# Mutating a minibinder against a Bacillus DUF1934 protein

The target was a DUF1934 domain-containing protein from Bacillus. Its site spanned strands and loops, mixing acidic side chains with aromatic and aliphatic patches.

Target sequence: MPLDMTVDIDLKMQINGMSLFERDVEGLADSIDQKRTVKIHLSTVITNDEEKEEFELVLFGEYFEKGGSVYLKYTEVQEEGTVRTIVKMSGEEAVILRNGAVKSRLVFDKNHPMSGSYDSPYGTLLLNTITRNMDRYTYSEKPLNGRLALTYDLFMQGKFLGIYSLTITFKEVKNV

Starting 63-residue minibinder: MERHIKRFFLTRKGGYEYYLALSFEKDDDDELTVTRYTYRERDDDPDDVELLSRRTVTVDLNL

Predicted complex (target, then binder):
Amino acid sequence: MPLDMTVDIDLKMQINGMSLFERDVEGLADSIDQKRTVKIHLSTVITNDEEKEEFELVLFGEYFEKGGSVYLKYTEVQEEGTVRTIVKMSGEEAVILRNGAVKSRLVFDKNHPMSGSYDSPYGTLLLNTITRNMDRYTYSEKPLNGRLALTYDLFMQGKFLGIYSLTITFKEVKNV
Amino acid sequence: MERHIKRFFLTRKGGYEYYLALSFEKDDDDELTVTRYTYRERDDDPDDVELLSRRTVTVDLNL
């Protein structure tokens, strides 16, 4: 069907754009000399059919800035391998990239539905996000701190997965 | 029908270890069933496993 062919082309273009973006961000993170160590607190609430799930993760990572964008980078060591995560915040957009034992990309824009991906054992799955709310701030003076709060609808292969509320806070580790 | 399970440690809190697991099952019609589990285990009794949540979705691998 002609419509199906159009969707396939769009997906391939989105995946290619994502792959190139992921390479650029990881290369940038490795080359930045002015990285600052931060304590990162992540909280996720997932709502589906009036049921809620809550997750919390506290870890240490790196903060850096480039080209007007703010980045967080952290690493998780899992039984399946290492997972490296980069959170990019720019204007009214945000990107969460994961690579390693998990390969995924989530993209958020206050004004537009966005496409992302998750690499499953059976191939790359299309993710879509519809951002309901995005609030963020960054105070880059000492002490460095900031917050990203997202509420969004998540879809996988066109199927609704739930309403996600993600809050990330970070604060520079003091060494005096 | 093959089944893949990926497990992720989340955190240790209050004498428990918390985990997330993803299960992927594909059938003969290229439908993929993805199940997300969250559960916890006691540090001093790993046979004491408590399921905290289960969510299942079935998607078509051919959009």

All structures and binding outcomes here were computed predictions, not measurements. Target residues are labelled as such; all others belong to the binder.

## Strand 1 and the C-terminal loop

The first design was K7 and F63 in place of the originals: R7K+L63F. R7 had grazed target E80, and L63 had rested on target Q157. Versus the start, the pair was predicted to bind better and became the running best. F63 reached target L126, Q157 and G158, while K7 stayed peripheral. The ring plausibly covered more surface, though neither mutation was tested alone.

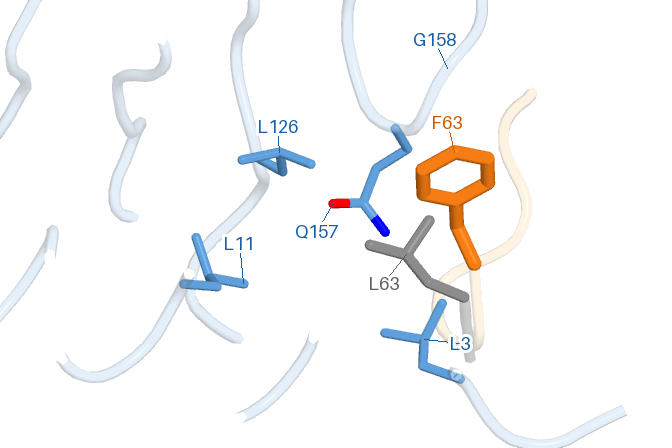
L63F, with the old side chain gray, the new one orange, and target residues including L126, Q157 and G158 blue. The close-ups each come from a single predicted structure, whose polar contacts are dashed; the discussion ignores those that don't recur across predictions.

In E25M+L61M, both original residues had brushed target Y122, and L61 also target L125 and Q157. The variant was dropped, with weaker predicted binding. M61 settled against target Y122, but K13 lost its salt bridge to target E56; new salt bridges elsewhere apparently did not compensate.

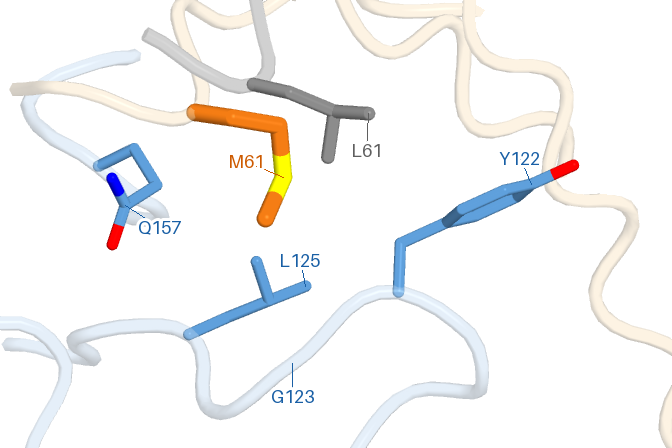
L61M near target Y122, L125 and Q157.

## The face of strand 3

R36Y+V59N replaced an arginine that paired with target E53 and leaned on target F55, and a valine against target M156, Q157 and K159. It was predicted to be highly detrimental to binding. The binder could not be placed reliably, so lost charge pairing and lost hydrophobic contact remained only possible causes.

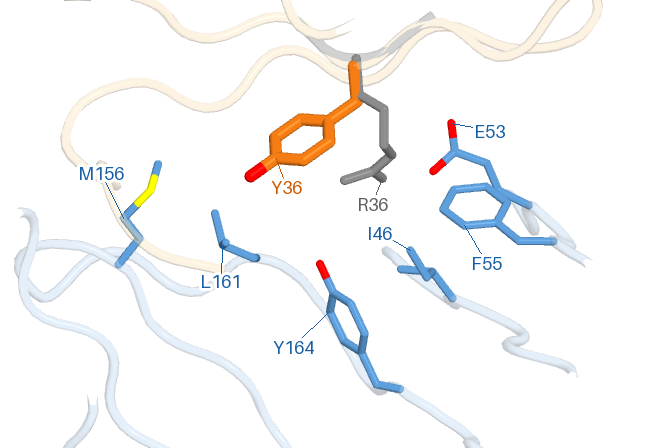
R36Y laid onto the earlier design's pose, near target E53, F55 and Y164.

T38H changed a threonine that had only skimmed target F55. The computed binding call was an improvement, and the mutation was carried forward. H38 lay against target F55, and R55 gained a salt bridge to target E53. The imidazole probably met the aromatic ring better than the shorter threonine could.

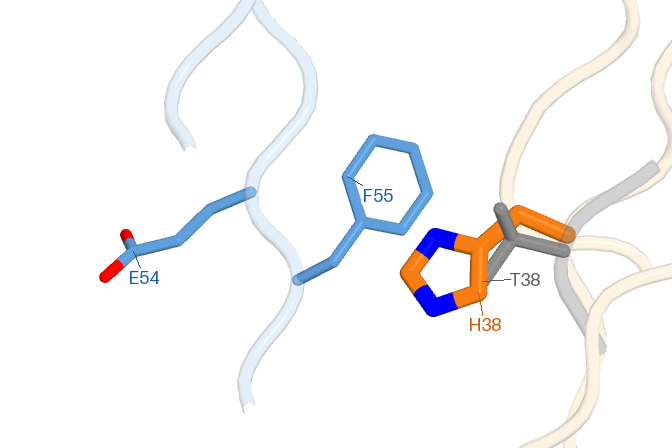
T38H beside target E54 and F55.

## Around the target's loops

E2L+K7H altered E2, which lay against target Y122 with a backbone hydrogen bond, and K7, which grazed target E79 and E80. My read was probably no real difference in predicted affinity, and the pair was not kept. L2 retained the backbone bond without the packing, while H7 gained a backbone bond to target E80, perhaps an even trade.

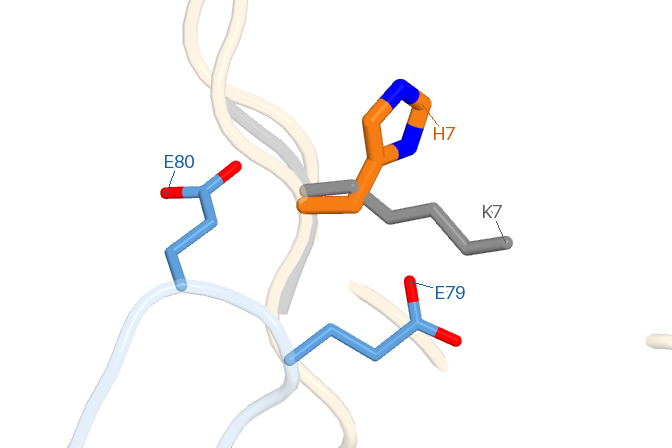
K7H beside target E79 and E80.

E25D shortened a side chain in marginal contact with target Y122. Here modelled binding held steady, and E25 stayed. D25 had no persistent target contact, suggesting that the position contributed little.

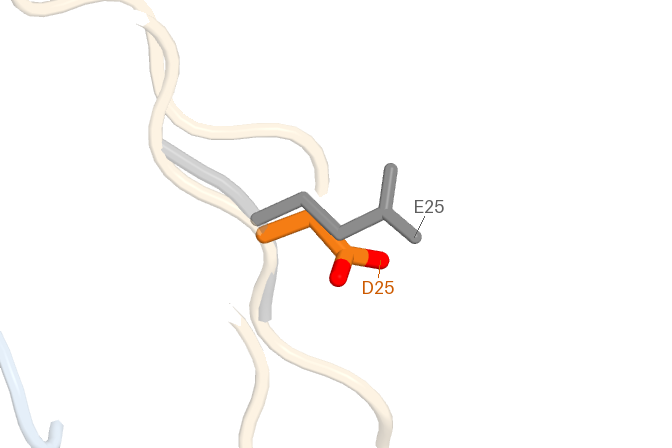
E25D, with no target residue near enough to draw.

S53E+V59T changed a serine hydrogen-bonded to target E53 and a valine resting on target M156 and Q157. Versus the running best, it was predicted to bind far worse. No dependable binding arrangement emerged. Charge repulsion and a hydroxyl in a hydrophobic contact were both plausible costs.

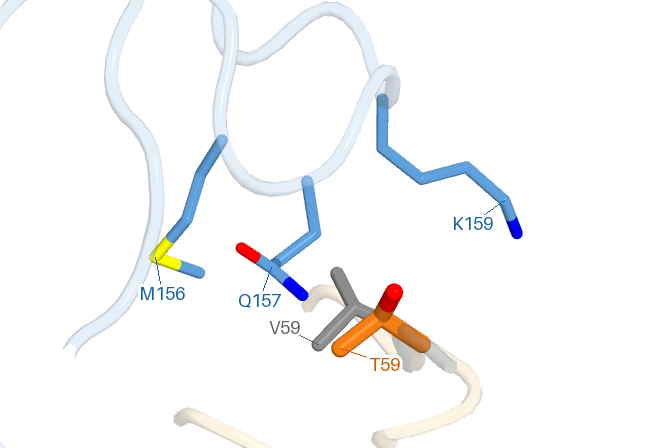
V59T laid onto the earlier design's pose, near target M156, Q157 and K159.

## Packing across strands 1 to 3

Before L32M+H38I, L32 had contacted target Y122 and L125, and H38 target F55. The variant was dropped, with far weaker predicted binding. Both replacements kept those partners, and I38 added target I46, but the binder shifted and K13 lost its salt bridge to target E56. The new shapes may have fitted at the expense of the wider interface.

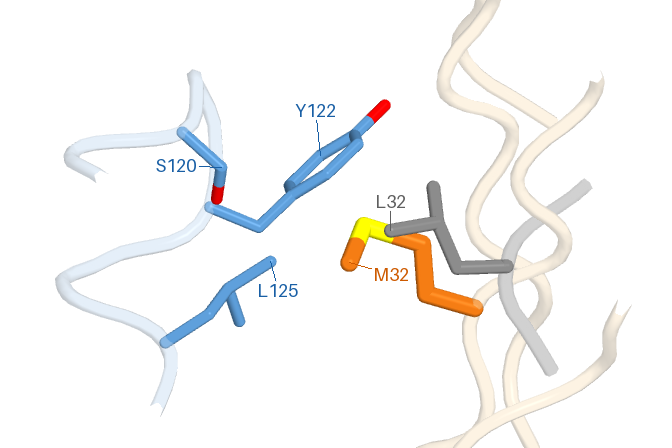
L32M near target S120, Y122 and L125.

K26F replaced a lysine lying against target Y122. Relative to the running best, it was expected to be strongly detrimental to binding. F26 still lay against the same tyrosine, and the contacts did not explain the loss.

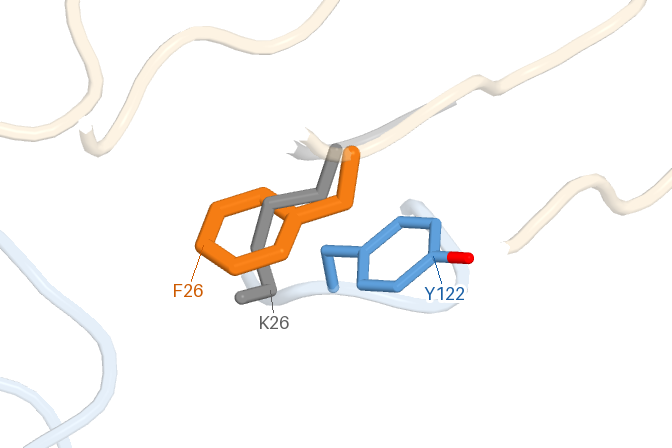
K26F beside target Y122.

T11I+V34I changed T11, in faint contact with target E56, and V34, seated on target M156. The computed call was improved binding, making this the running best. I11 packed against target E56 and V58, I34 stayed on target M156, and K7 gained a backbone hydrogen bond to target E80. Isoleucine adds nonpolar surface while preserving strand-friendly branching, which could have helped at either position.

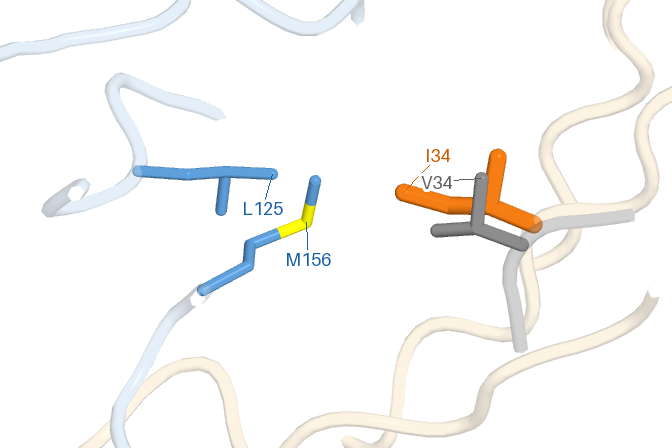
V34I near target L125 and M156.

## The target's acidic patch and the binder's first strand

S53E alone replaced the serine hydrogen-bonded to target E53. My read was a probable loss in predicted affinity. The new glutamate sat close to target E51 and E53, so repulsion between like charges was the likely cause. The larger loss with S53E+V59T hinted that V59T had also hurt, although the backgrounds differed.

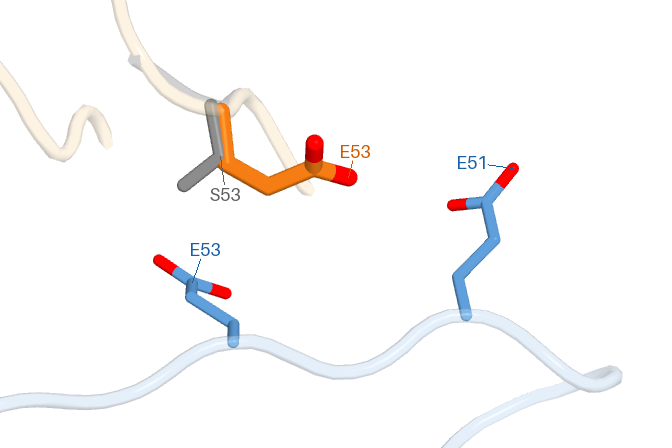
Binder S53E beside target E51 and E53.

F8L+R36K changed F8, which lay on target Q78 and V102, and R36, which engaged target E53 and F55. Here the pair lowered modelled binding. L8 kept its partners, and K36 kept the salt bridge but lost target F55. Charge alone may not have replaced arginine's broad, flat end, though the smaller L8 could also have contributed.

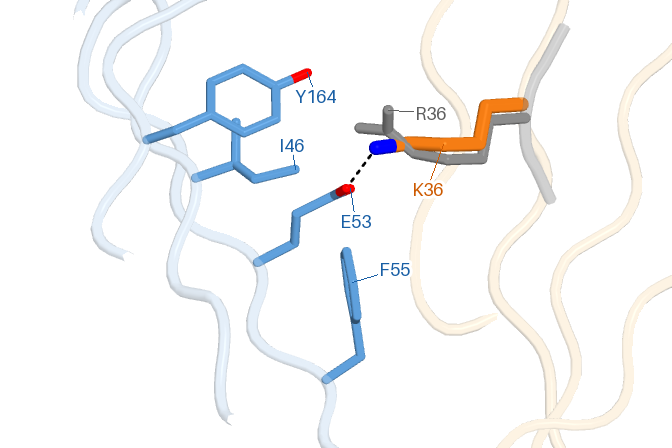
R36K near target I46, E53, F55 and Y164.

I5V trimmed a residue that scarcely reached target E80. It was predicted to bind about as well as the running best and was not adopted. V5 was similarly peripheral, so the missing carbon probably mattered little.

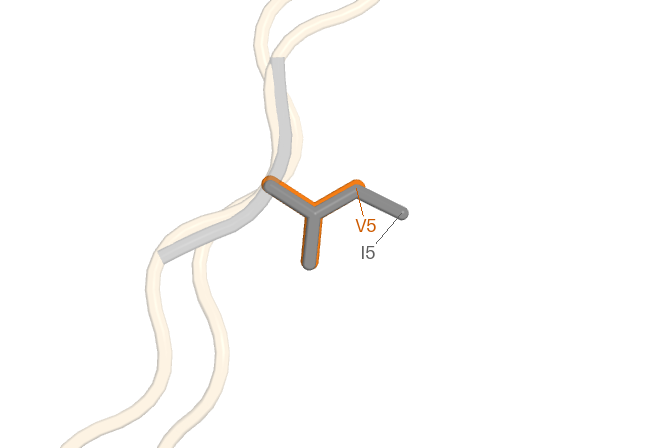
I5V, with no target residue within drawing range.

K13Y+R36Y replaced the salt-bridge partners of target E56 and E53, respectively. The variant was dropped, with much poorer predicted binding. Y13 made no lasting contact, Y36 only grazed target M156, and R55 lost its salt bridge to target E51. Neutral rings seemed a poor match for this acidic strand.

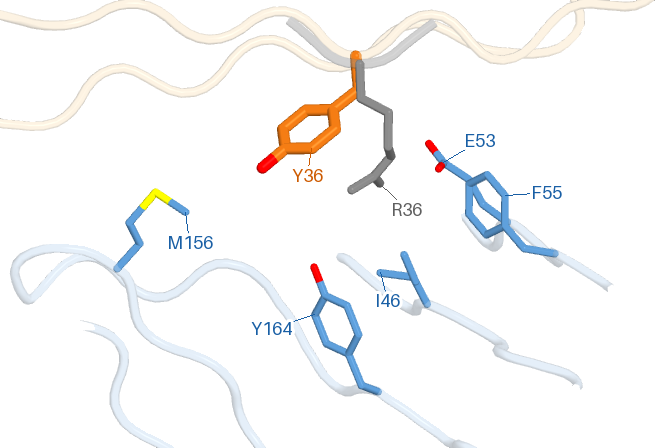
R36Y near target E53, F55 and M156.

E2L+R36L revisited E2, on target Y122, and R36, on target E53 and F55. It was predicted to be severely detrimental to binding. L2 kept its backbone bond, but L36 found no steady partner, and R55 again lost its bridge to target E51. Since E2L had been tolerated alongside K7H, R36L was the likelier cause.

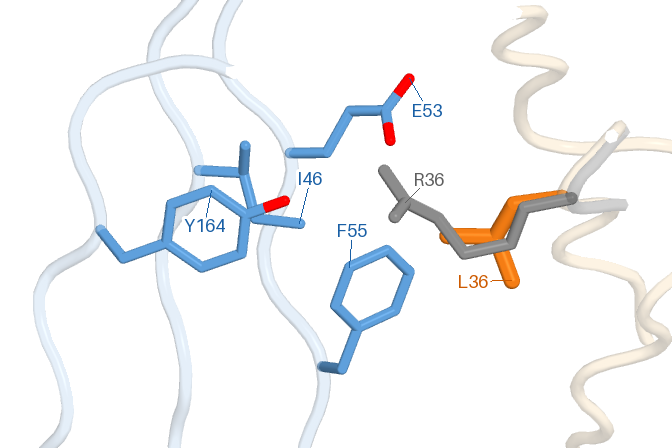
R36L near target I46, E53, F55 and Y164.

## Strands 1 and 4

F9L changed a residue whose backbone hydrogen-bonded to target Q78. The computed binding call was unchanged, and F9 stayed. L9 made the same bond, which presumably did not need an aromatic side chain.

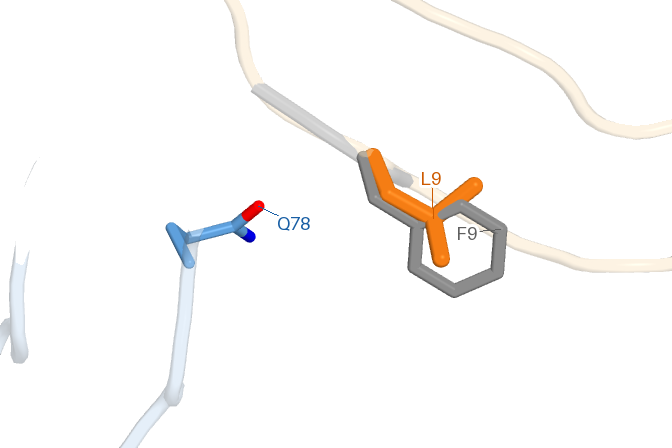
F9L beside target Q78.

F9Y+S53W altered that same position and the serine bonded to target E53. I read it as a probable loss in predicted affinity. Y9 kept the backbone bond, while W53 hydrogen-bonded to target E53 and pressed against target E51 and E53. However, R36 lost its packing against target F55, and R55 against target E53, suggesting that the bulky indole disturbed its neighbours.

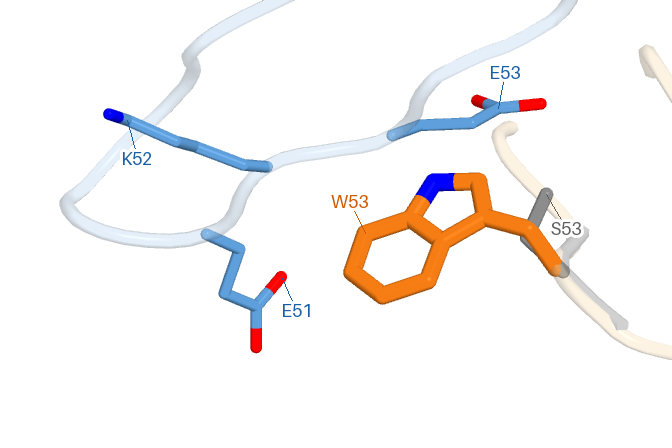
Binder S53W near target E51, K52 and E53.

T58Q replaced a threonine with a backbone hydrogen bond to target K159. Here modelled binding stayed level, and the mutation was not kept. Q58 preserved the bond, consistent with a position that worked through its main chain.

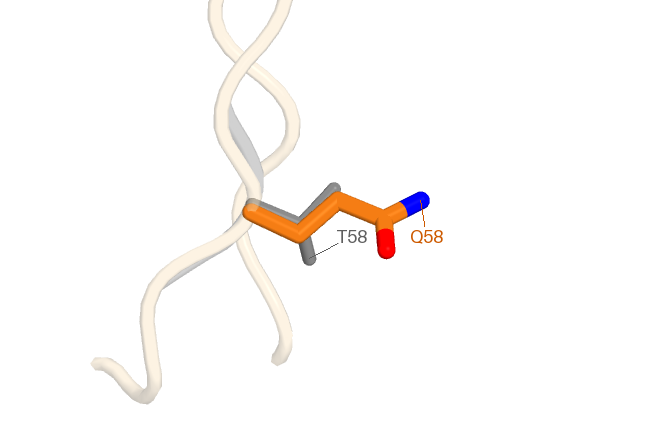
T58Q, with no target residue close enough to show.

## The whole interface

The overall best design carried R7K+T11I+V34I+T38H+L63F and was predicted to bind far better than the start.

Final sequence: MERHIKKFFLIRKGGYEYYLALSFEKDDDDELTITRYHYRERDDDPDDVELLSRRTVTVDLNF

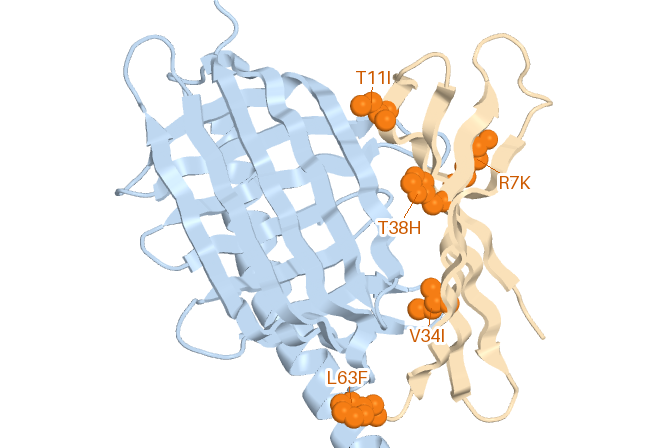
The final complex, with the target pale blue, the binder pale orange, and side chains differing from the start as orange spheres.

The predictions favored positive side chains along the target's acidic strand: R36 for target E53, R55 for target E51, and K13 for target E56. Every design replacing R36 fared worse, though each carried a second mutation. Nearby, small, neutral S53 was preferred.

They also favored close packing: L10, L20 and H38 on target F55, I11 on target V58, I34 and V59 on target M156, F24, K26 and L32 around target Y122, and F63 by target L126. Among the retained mutations, only T38H showed its benefit alone. Positions 2, 7, 9 and 58 supplied backbone hydrogen bonds and accepted more than one side chain.

The predictions argued against an acid at binder position 53 and phenylalanine at 26. Less directly, paired mutations argued against removing the positive charge at 36, adding bulk at 53, or making 59 polar.